The target is the PTS lactose/cellobiose transporter subunit IIA from an unclassified Faecalibacterium: MDEKLLVTIFQIIGAAGSAKSNYMEAMAAAREGNFDEIDRLLKEGDDFYKEAHDIHIDLLGMQDSEEGLPTSLILIHAEDQMMSAEQTRMMAEEFIYLYKDKYGVKD

The starting design is a 63-residue minibinder: SREEEIEELARILRRRLHGIGVSKEDIELIVRAFKRLSREVGMKPKFAFNVVLNAIEDVMRMQ

Modelled complex:
């Protein structure tokens, strides 16, 4: 198991988790009628997601490394964390739209 | 201090990984990765600890 590879994979997981956390916080704020923070929270989440995505792309470019390692299972986990964050972002947009409509908030 | 927190979390991480059946060789590799996340990447030590531990626990559960 390559230590540098493992650090990189954990970095993806951490960044994807931070992205998702921001999106969840944006949805929670919208639920409470607090729209002041939403743009910032979504932007910060997007910055974390971009970080995870960029690292993941770089890793895939180097990927022709060994297989059959426990590291490959951790990489699969990093990929499903990225997908989870992406889906949360999509849901956040829909819920924020619905809550803005509920509270009569204009663009 | 930050370094004291990192070393304390590393000791805890070793114990937790041993408890879930991670090999001694893999434990040391994972702990080194945790320390690099905290020291070189600048990830907050408690956050790095949770990212690492949760990921390994999830992977062990899949097996």
């Amino acid at each position: 198991m390559d230590e540098k590879l493992l650090v990189t994979i954990f970095q993806i997981i951490g960044a994807a988790g931070s992205a998702k956390s921001n999106y969840m916080e944006a949805m929670a704020a919208a639920r409470e009628g607090n729209f002041d923070e939403i743009d910032r929270l979504l932007k910060e989440g997007d910055d974390f997601y971009k970080e995870a995505h960029d690292i993941h792309i770089d890793l895939l470019g180097m990927q022709d490394s060994e297989e059959g390692l426990p590291t490959s299972l951790i990489l699969i986990h990093a990929e499903d964390q990225m997908m989870s964050a992406e889906q949360t972002r999509m849901m956040a947009e829909e819920f924020i739209y619905l809550y803005k409509d509920k509270y009569g908030v204009k663009d | 201090s930050r370094e004291e927190e990192i070393e304390e979390l590393a000791r805890i991480l070793r114990r937790r990984l041993h408890g879930i059946g991670v090999s001694k060789e893999d434990i040391e590799l994972i702990v080194r990765a945790f320390k690099r996340l905290s020291r070189e990447v600048g990830m907050k030590p408690k956050f790095a600890f949770n990212v690492v531990l949760n990921a390994i626990e999830d992977v062990m559960r899949m097996q």

The site is mostly helical, comprising target Glu3, Leu6, Val7, Phe10, Gln11, Ile13, Gly14, Ser18, Leu73, Ile74 and His77, with Met1 in a loop. All structures and outcomes here come from computation, not experiment. The starting design, which serves as the first lead, cannot be placed reliably on the target, so its contacts are unknown.

## Variant 1: Arg36→Thr

Binder Arg36, in helix 2, has no assignable contacts. Following Arg36→Thr, the binder is predicted to bind about as strongly as before. Thr36 hydrogen-bonds to target Glu3 and rests against Val7, but these contacts bring no evident gain, and the substitution is not kept.

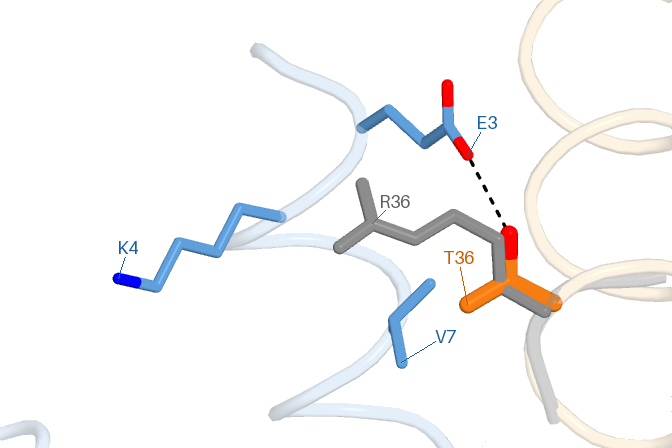
Arg36→Thr near target Glu3, Lys4 and Val7, with the old side chain gray, the new one orange and target residues blue. Dashes in these pictures mark polar contacts in a single prediction; the discussion ignores those that don't recur across predictions.

## Variant 2: Glu7→Gln

Binder Glu7, in helix 1 and without known partners, gives way to its neutral amide counterpart. In the model, this seems not to matter for binding. Gln7 makes no consistent target contact, which may explain why, and the current lead stands.

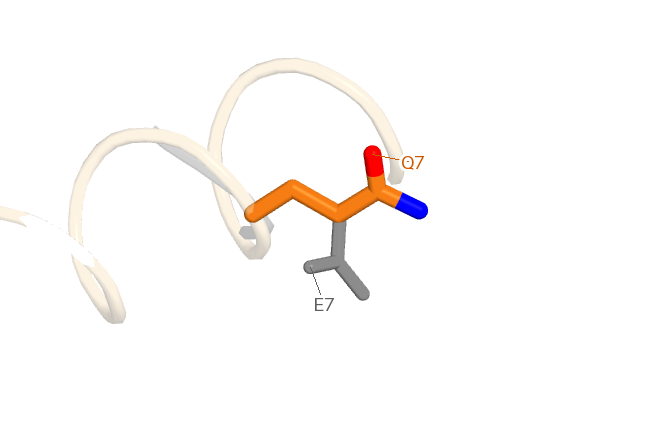
Glu7→Gln, with no target residue near enough to draw.

## Variant 3: Asp58→Glu

Binder Asp58 lies in helix 3, its contacts undefined. Once the longer glutamate is introduced, the binder is predicted to be neither tighter nor weaker. Its placement remains uncertain, so extra reach with the same charge appears insufficient to settle it. Asp58 stays.

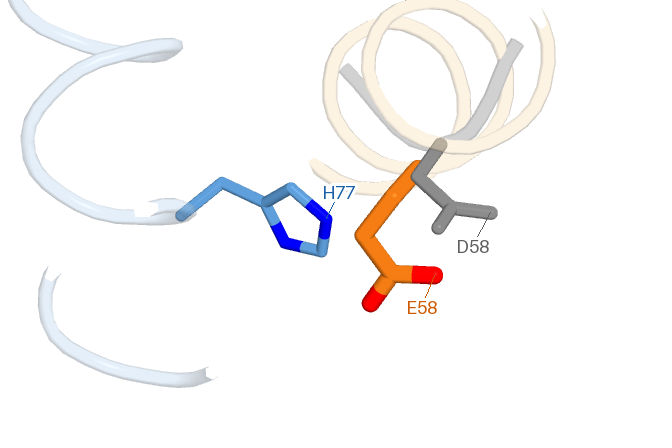
Asp58→Glu beside target His77.

## Variant 4: Leu37→Ala

Binder Leu37, in helix 2 with no established contacts, is trimmed to a methyl side chain. In the computational screen, Leu37→Ala is predicted to leave binding essentially unchanged. Ala37 only grazes target Val7 and probably adds little buried surface. Leucine is retained.

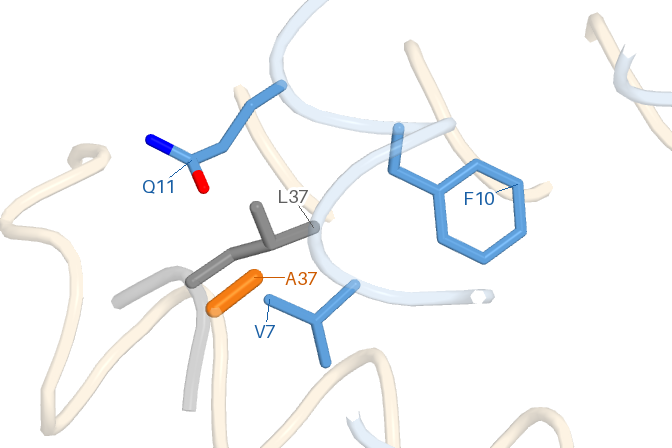
Leu37→Ala with target Val7, Phe10 and Gln11.

## Variant 5: Ala33→Leu

Binder Ala33 sits one turn earlier in helix 2, also without defined partners. Adding Ala33→Leu is expected to make binding weaker, and it is discarded. No dependable pose emerges to explain the loss, although the larger side chain may lack room.

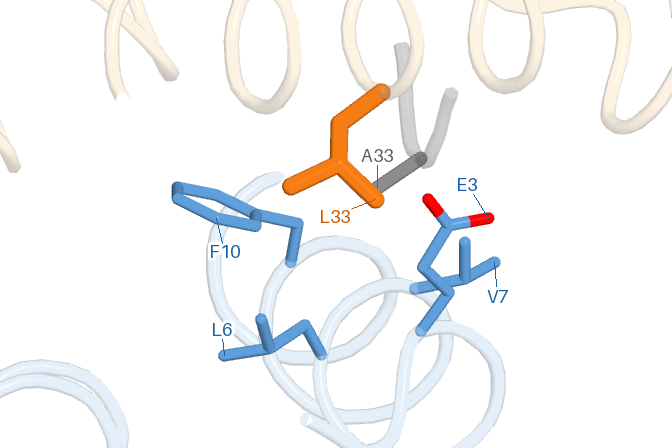
Ala33→Leu with target Glu3, Leu6, Val7 and Phe10.

## Variant 6: Glu8→Arg

This substitution reverses the charge of binder Glu8, a helix 1 residue with no known target partner. The model says it leaves binding much as it was. Arg8 does not engage the target steadily, suggesting that its charge matters little here. The current lead is unchanged.

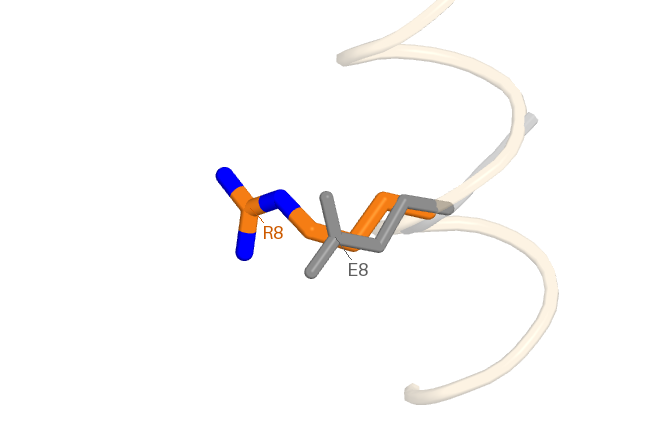
Glu8→Arg, with no target residue within drawing distance.

## Variant 7: Arg36→Asn

Binder Arg36 in helix 2, its contacts unresolved, becomes a short neutral amide. Following Arg36→Asn, predicted binding is about as strong as that of the current lead. Asn36 lies against target Val7, apparently too modest a contact to make a difference, and is not adopted.

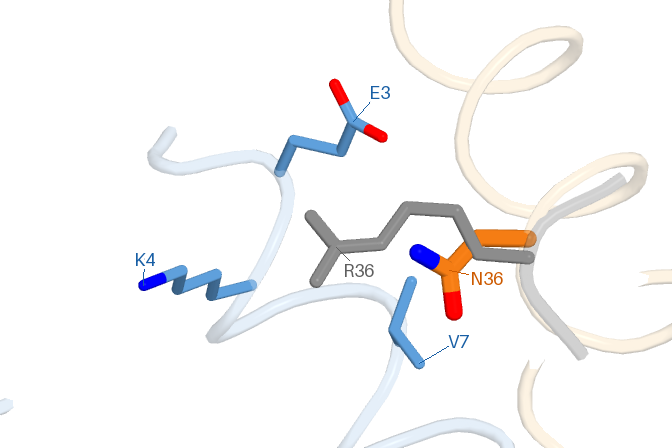
Arg36→Asn near target Glu3, Lys4 and Val7.

## Variant 8: Leu37→Asp

An acidic side chain replaces binder Leu37 in helix 2, whose partners are undetermined. In the model, Leu37→Asp seems to hurt binding, and it is dropped. The pose is too uncertain to supply a reason. Because alanine is tolerated, the likelier cause is aspartate's charge or poor helix propensity, rather than lost bulk.

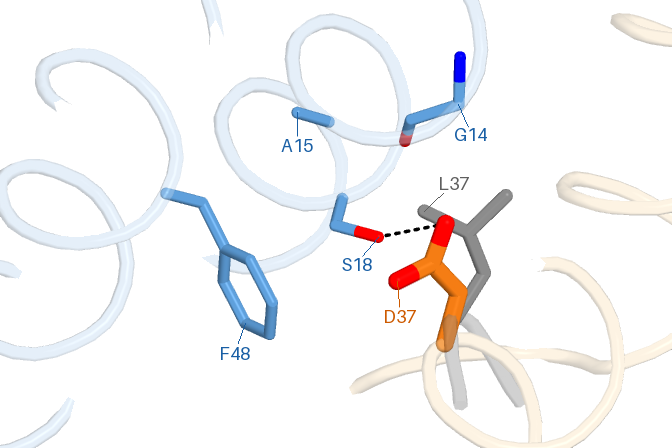
Leu37→Asp, with the old binder laid onto the new pose, near target Gly14, Ala15, Ser18 and Phe48.

## Variant 9: Arg32→His

Binder Arg32 is another helix 2 residue without assigned contacts. Once Arg32→His is introduced, modelled binding becomes neither tighter nor weaker. His32 touches target Glu3 and hydrogen-bonds to it, perhaps just replacing an interaction that arginine could also offer. Arg32 stays.

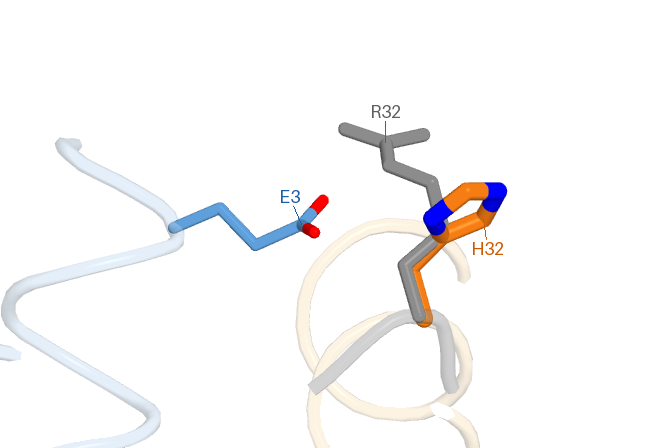
Arg32→His beside target Glu3.

## Variant 10: Asp58→Tyr

Binder Asp58 in helix 3, still without a known partner, becomes a large aromatic residue. The screen predicts that Asp58→Tyr leaves binding about the same. The binder again has no reliable position, so contacts cannot explain the result, and tyrosine is not kept.

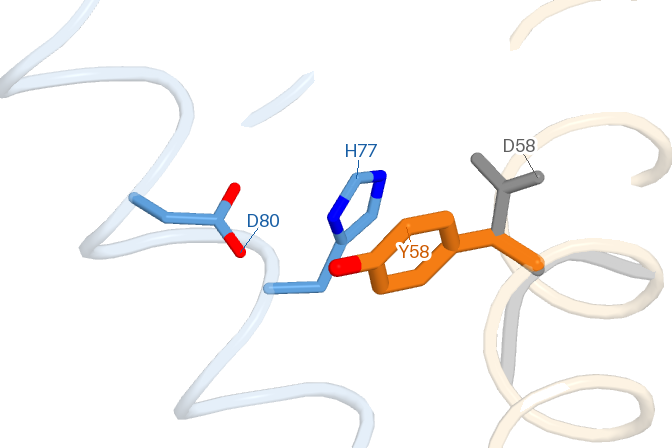
Asp58→Tyr with target His77 and Asp80.

## Variant 11: Arg36→Leu

Binder Arg36 in helix 2, unplaced in the current lead, is made hydrophobic. Adding Arg36→Leu is expected to make binding no different. Leu36 leans on target Glu3 and Val7. Since threonine, asparagine and leucine all fare like arginine, the position appears permissive in this background. Arginine remains.

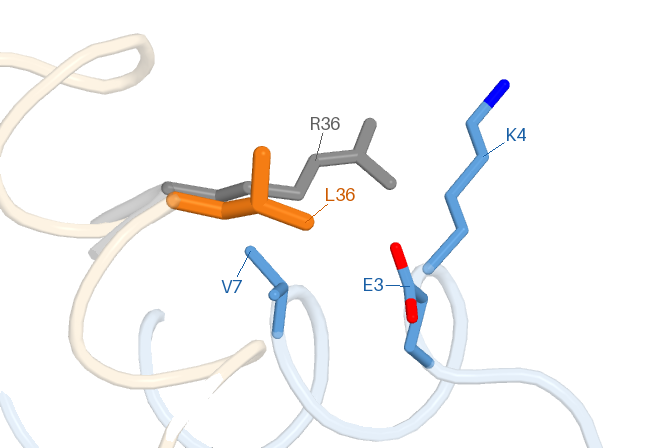
Arg36→Leu near target Glu3, Lys4 and Val7.

## Variant 12: Val41→Ala

Binder Val41, in helix 2 with undefined contacts, loses its branch. The model says Val41→Ala leaves binding roughly where it was. The pose stays unresolved and offers no explanation, and valine is retained.

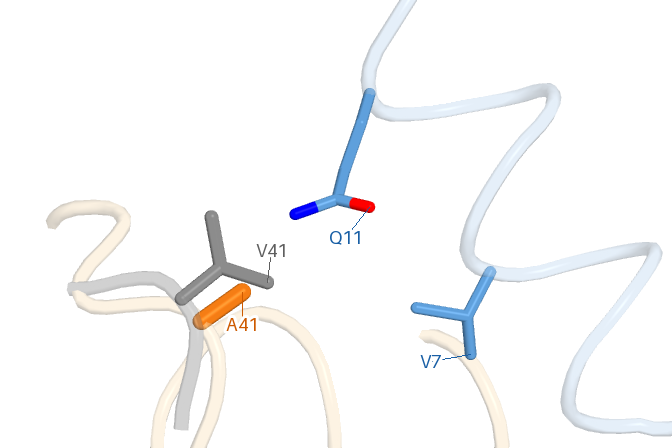
Val41→Ala with target Val7 and Gln11.

## Variant 13: Ile56→Met

Binder Ile56, in helix 3 with undefined contacts, becomes an unbranched hydrophobic residue. Following Ile56→Met, the binder is predicted to bind more strongly, and this variant becomes the current lead. The complex now has a defined pose, with Met56 nestled against target Phe10 and Ile74. Methionine's length and flexibility plausibly let it adapt to these nonpolar side chains better than the stiffer, β-branched isoleucine.

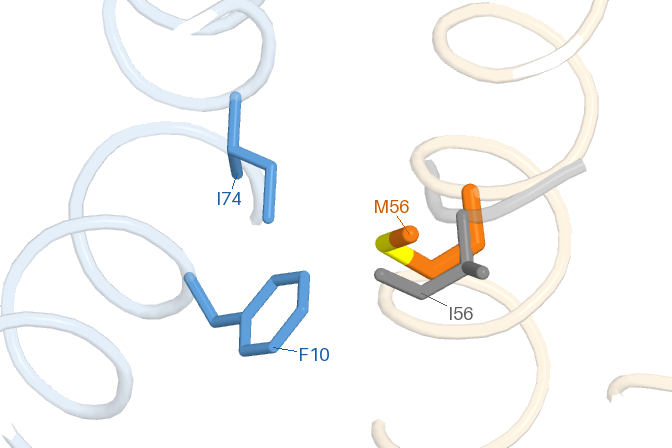
Ile56→Met with target Phe10 and Ile74.

## Variant 14: Arg61→Ala

Binder Arg61, in helix 3, makes no lasting target contact in the current lead. Arg61→Ala seems not to matter for predicted binding. Ala61 is similarly disengaged, so the position probably lies outside the interface. The substitution is not carried forward.

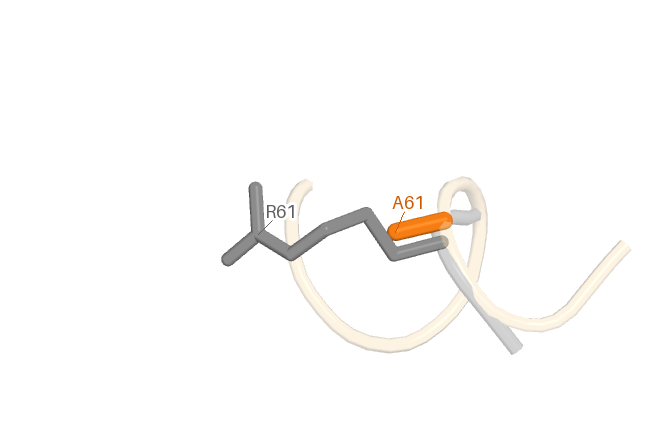
Arg61→Ala, with no target residue close enough to show.

## Variant 15: Ala33→Asp

In the current lead, binder Ala33 in helix 2 sits against target Leu6 and Phe10. Once Ala33→Asp is introduced, the design is predicted to become a much weaker binder, so alanine stays. The variant can no longer be placed reliably. Burying a carboxylate against leucine and phenylalanine would strip away its water without supplying a polar partner. Together with the earlier loss on introducing leucine, this suggests that the position needs to be both small and nonpolar.

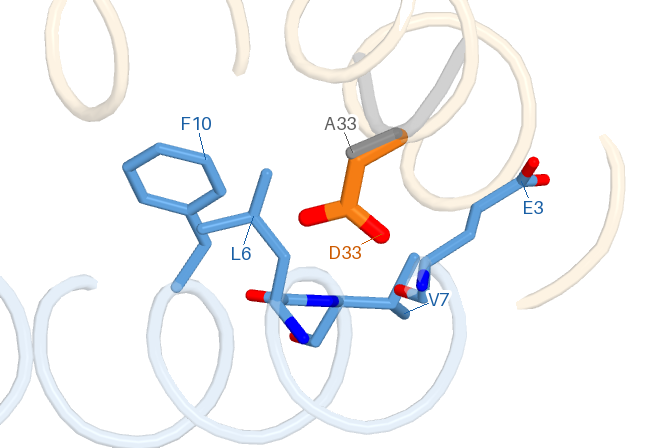
Ala33→Asp, with the variant laid onto the earlier design's pose, near target Glu3, Leu6, Val7 and Phe10.

## Variant 16: Ile30→Thr

Binder Ile30, in helix 2, contacts target Phe10. In the computational screen, Ile30→Thr is predicted to strengthen binding greatly, and the variant, which retains Met56, becomes the current lead. Thr30 still meets target Phe10, while binder Met56 loses its contact with target Ile74. The contacts alone do not explain so large a gain. One possibility is that threonine, also β-branched but smaller, eases crowding around the phenyl ring.

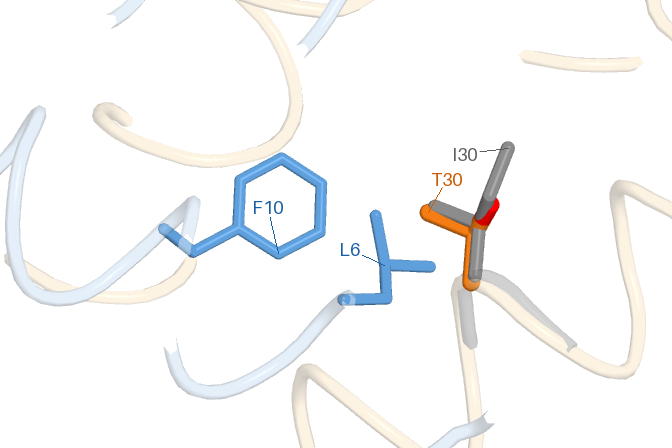
Ile30→Thr with target Leu6 and Phe10.

## Variant 17: Met56→Phe

Binder Met56, in helix 3, now touches only Phe10 on the target. The model says Met56→Phe greatly weakens the interface, so methionine is kept. Phe56 reaches both target Phe10 and Ile74, but binder Thr30 and Ala55 lose contact with Phe10, and binder Asp58 loses its hydrogen bond to target His77. The rigid ring probably wedges the surfaces apart, gaining a local contact at its neighbors' expense. As with isoleucine, hydrophobicity alone appears insufficient here.

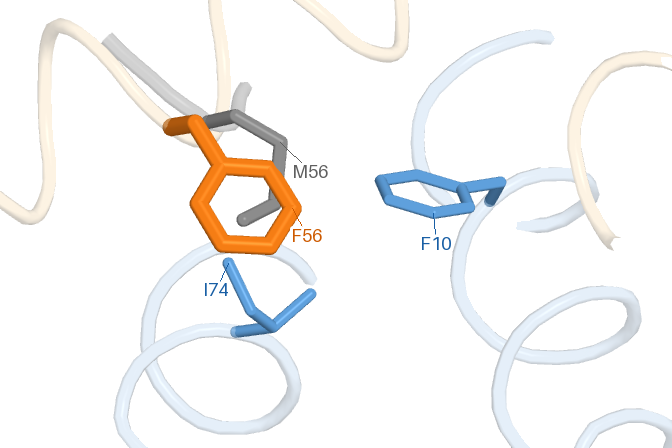
Met56→Phe with target Phe10 and Ile74.

## Resulting design

The best design carries Ile30→Thr + Ile56→Met and is predicted to bind far better than the starting design: SREEEIEELARILRRRLHGIGVSKEDIELTVRAFKRLSREVGMKPKFAFNVVLNAMEDVMRMQ

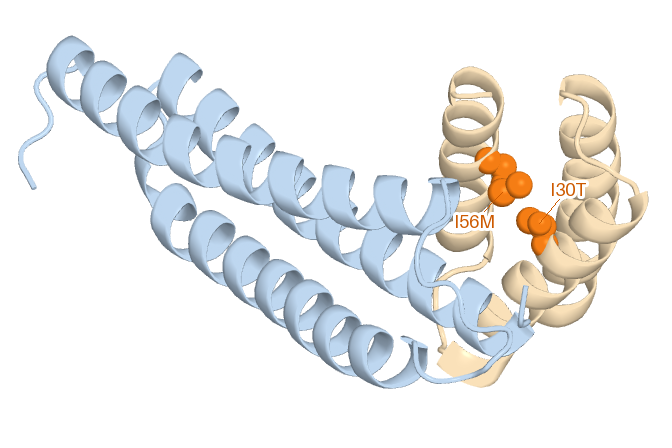
The whole final complex, with the target pale blue, the binder pale orange and the side chains from Ile30→Thr + Ile56→Met as orange spheres.

The predictions favor a binder that fits closely around target Phe10, using Thr30, Ala33 and Leu37 from helix 2 and Val52, Ala55 and Met56 from helix 3. Further packing extends this center. Binder Leu29 covers target Met1, Glu3 and Leu6, while binder Leu37 and Val41 meet target Val7 and Gln11, respectively. Binder Phe47 and Val51 lie over target Gly14, with Val51 also reaching target Ile13. Binder Val59 rests on target Leu73 and Ile74, and binder Met62 and Gln63 touch target His77 and Leu73, respectively.

Polar contacts flank this patch: binder Arg32 and Arg36 form salt bridges with target Glu3, and binder Asp58 hydrogen-bonds to target His77. Substitutions at these positions make little computed difference, but were tried only in the starting design, so their value in the final interface is uncertain. Charge changes at binder positions 7, 8 and 61 offer no predicted benefit.

The clearest preferences concern fit near target Phe10. The predictions favor compact threonine over isoleucine at binder position 30, small nonpolar alanine at 33, a nonpolar residue at 37 and flexible methionine at 56. They disfavor aspartate at 33 or 37, added bulk at 33, and a rigid aromatic ring at 56.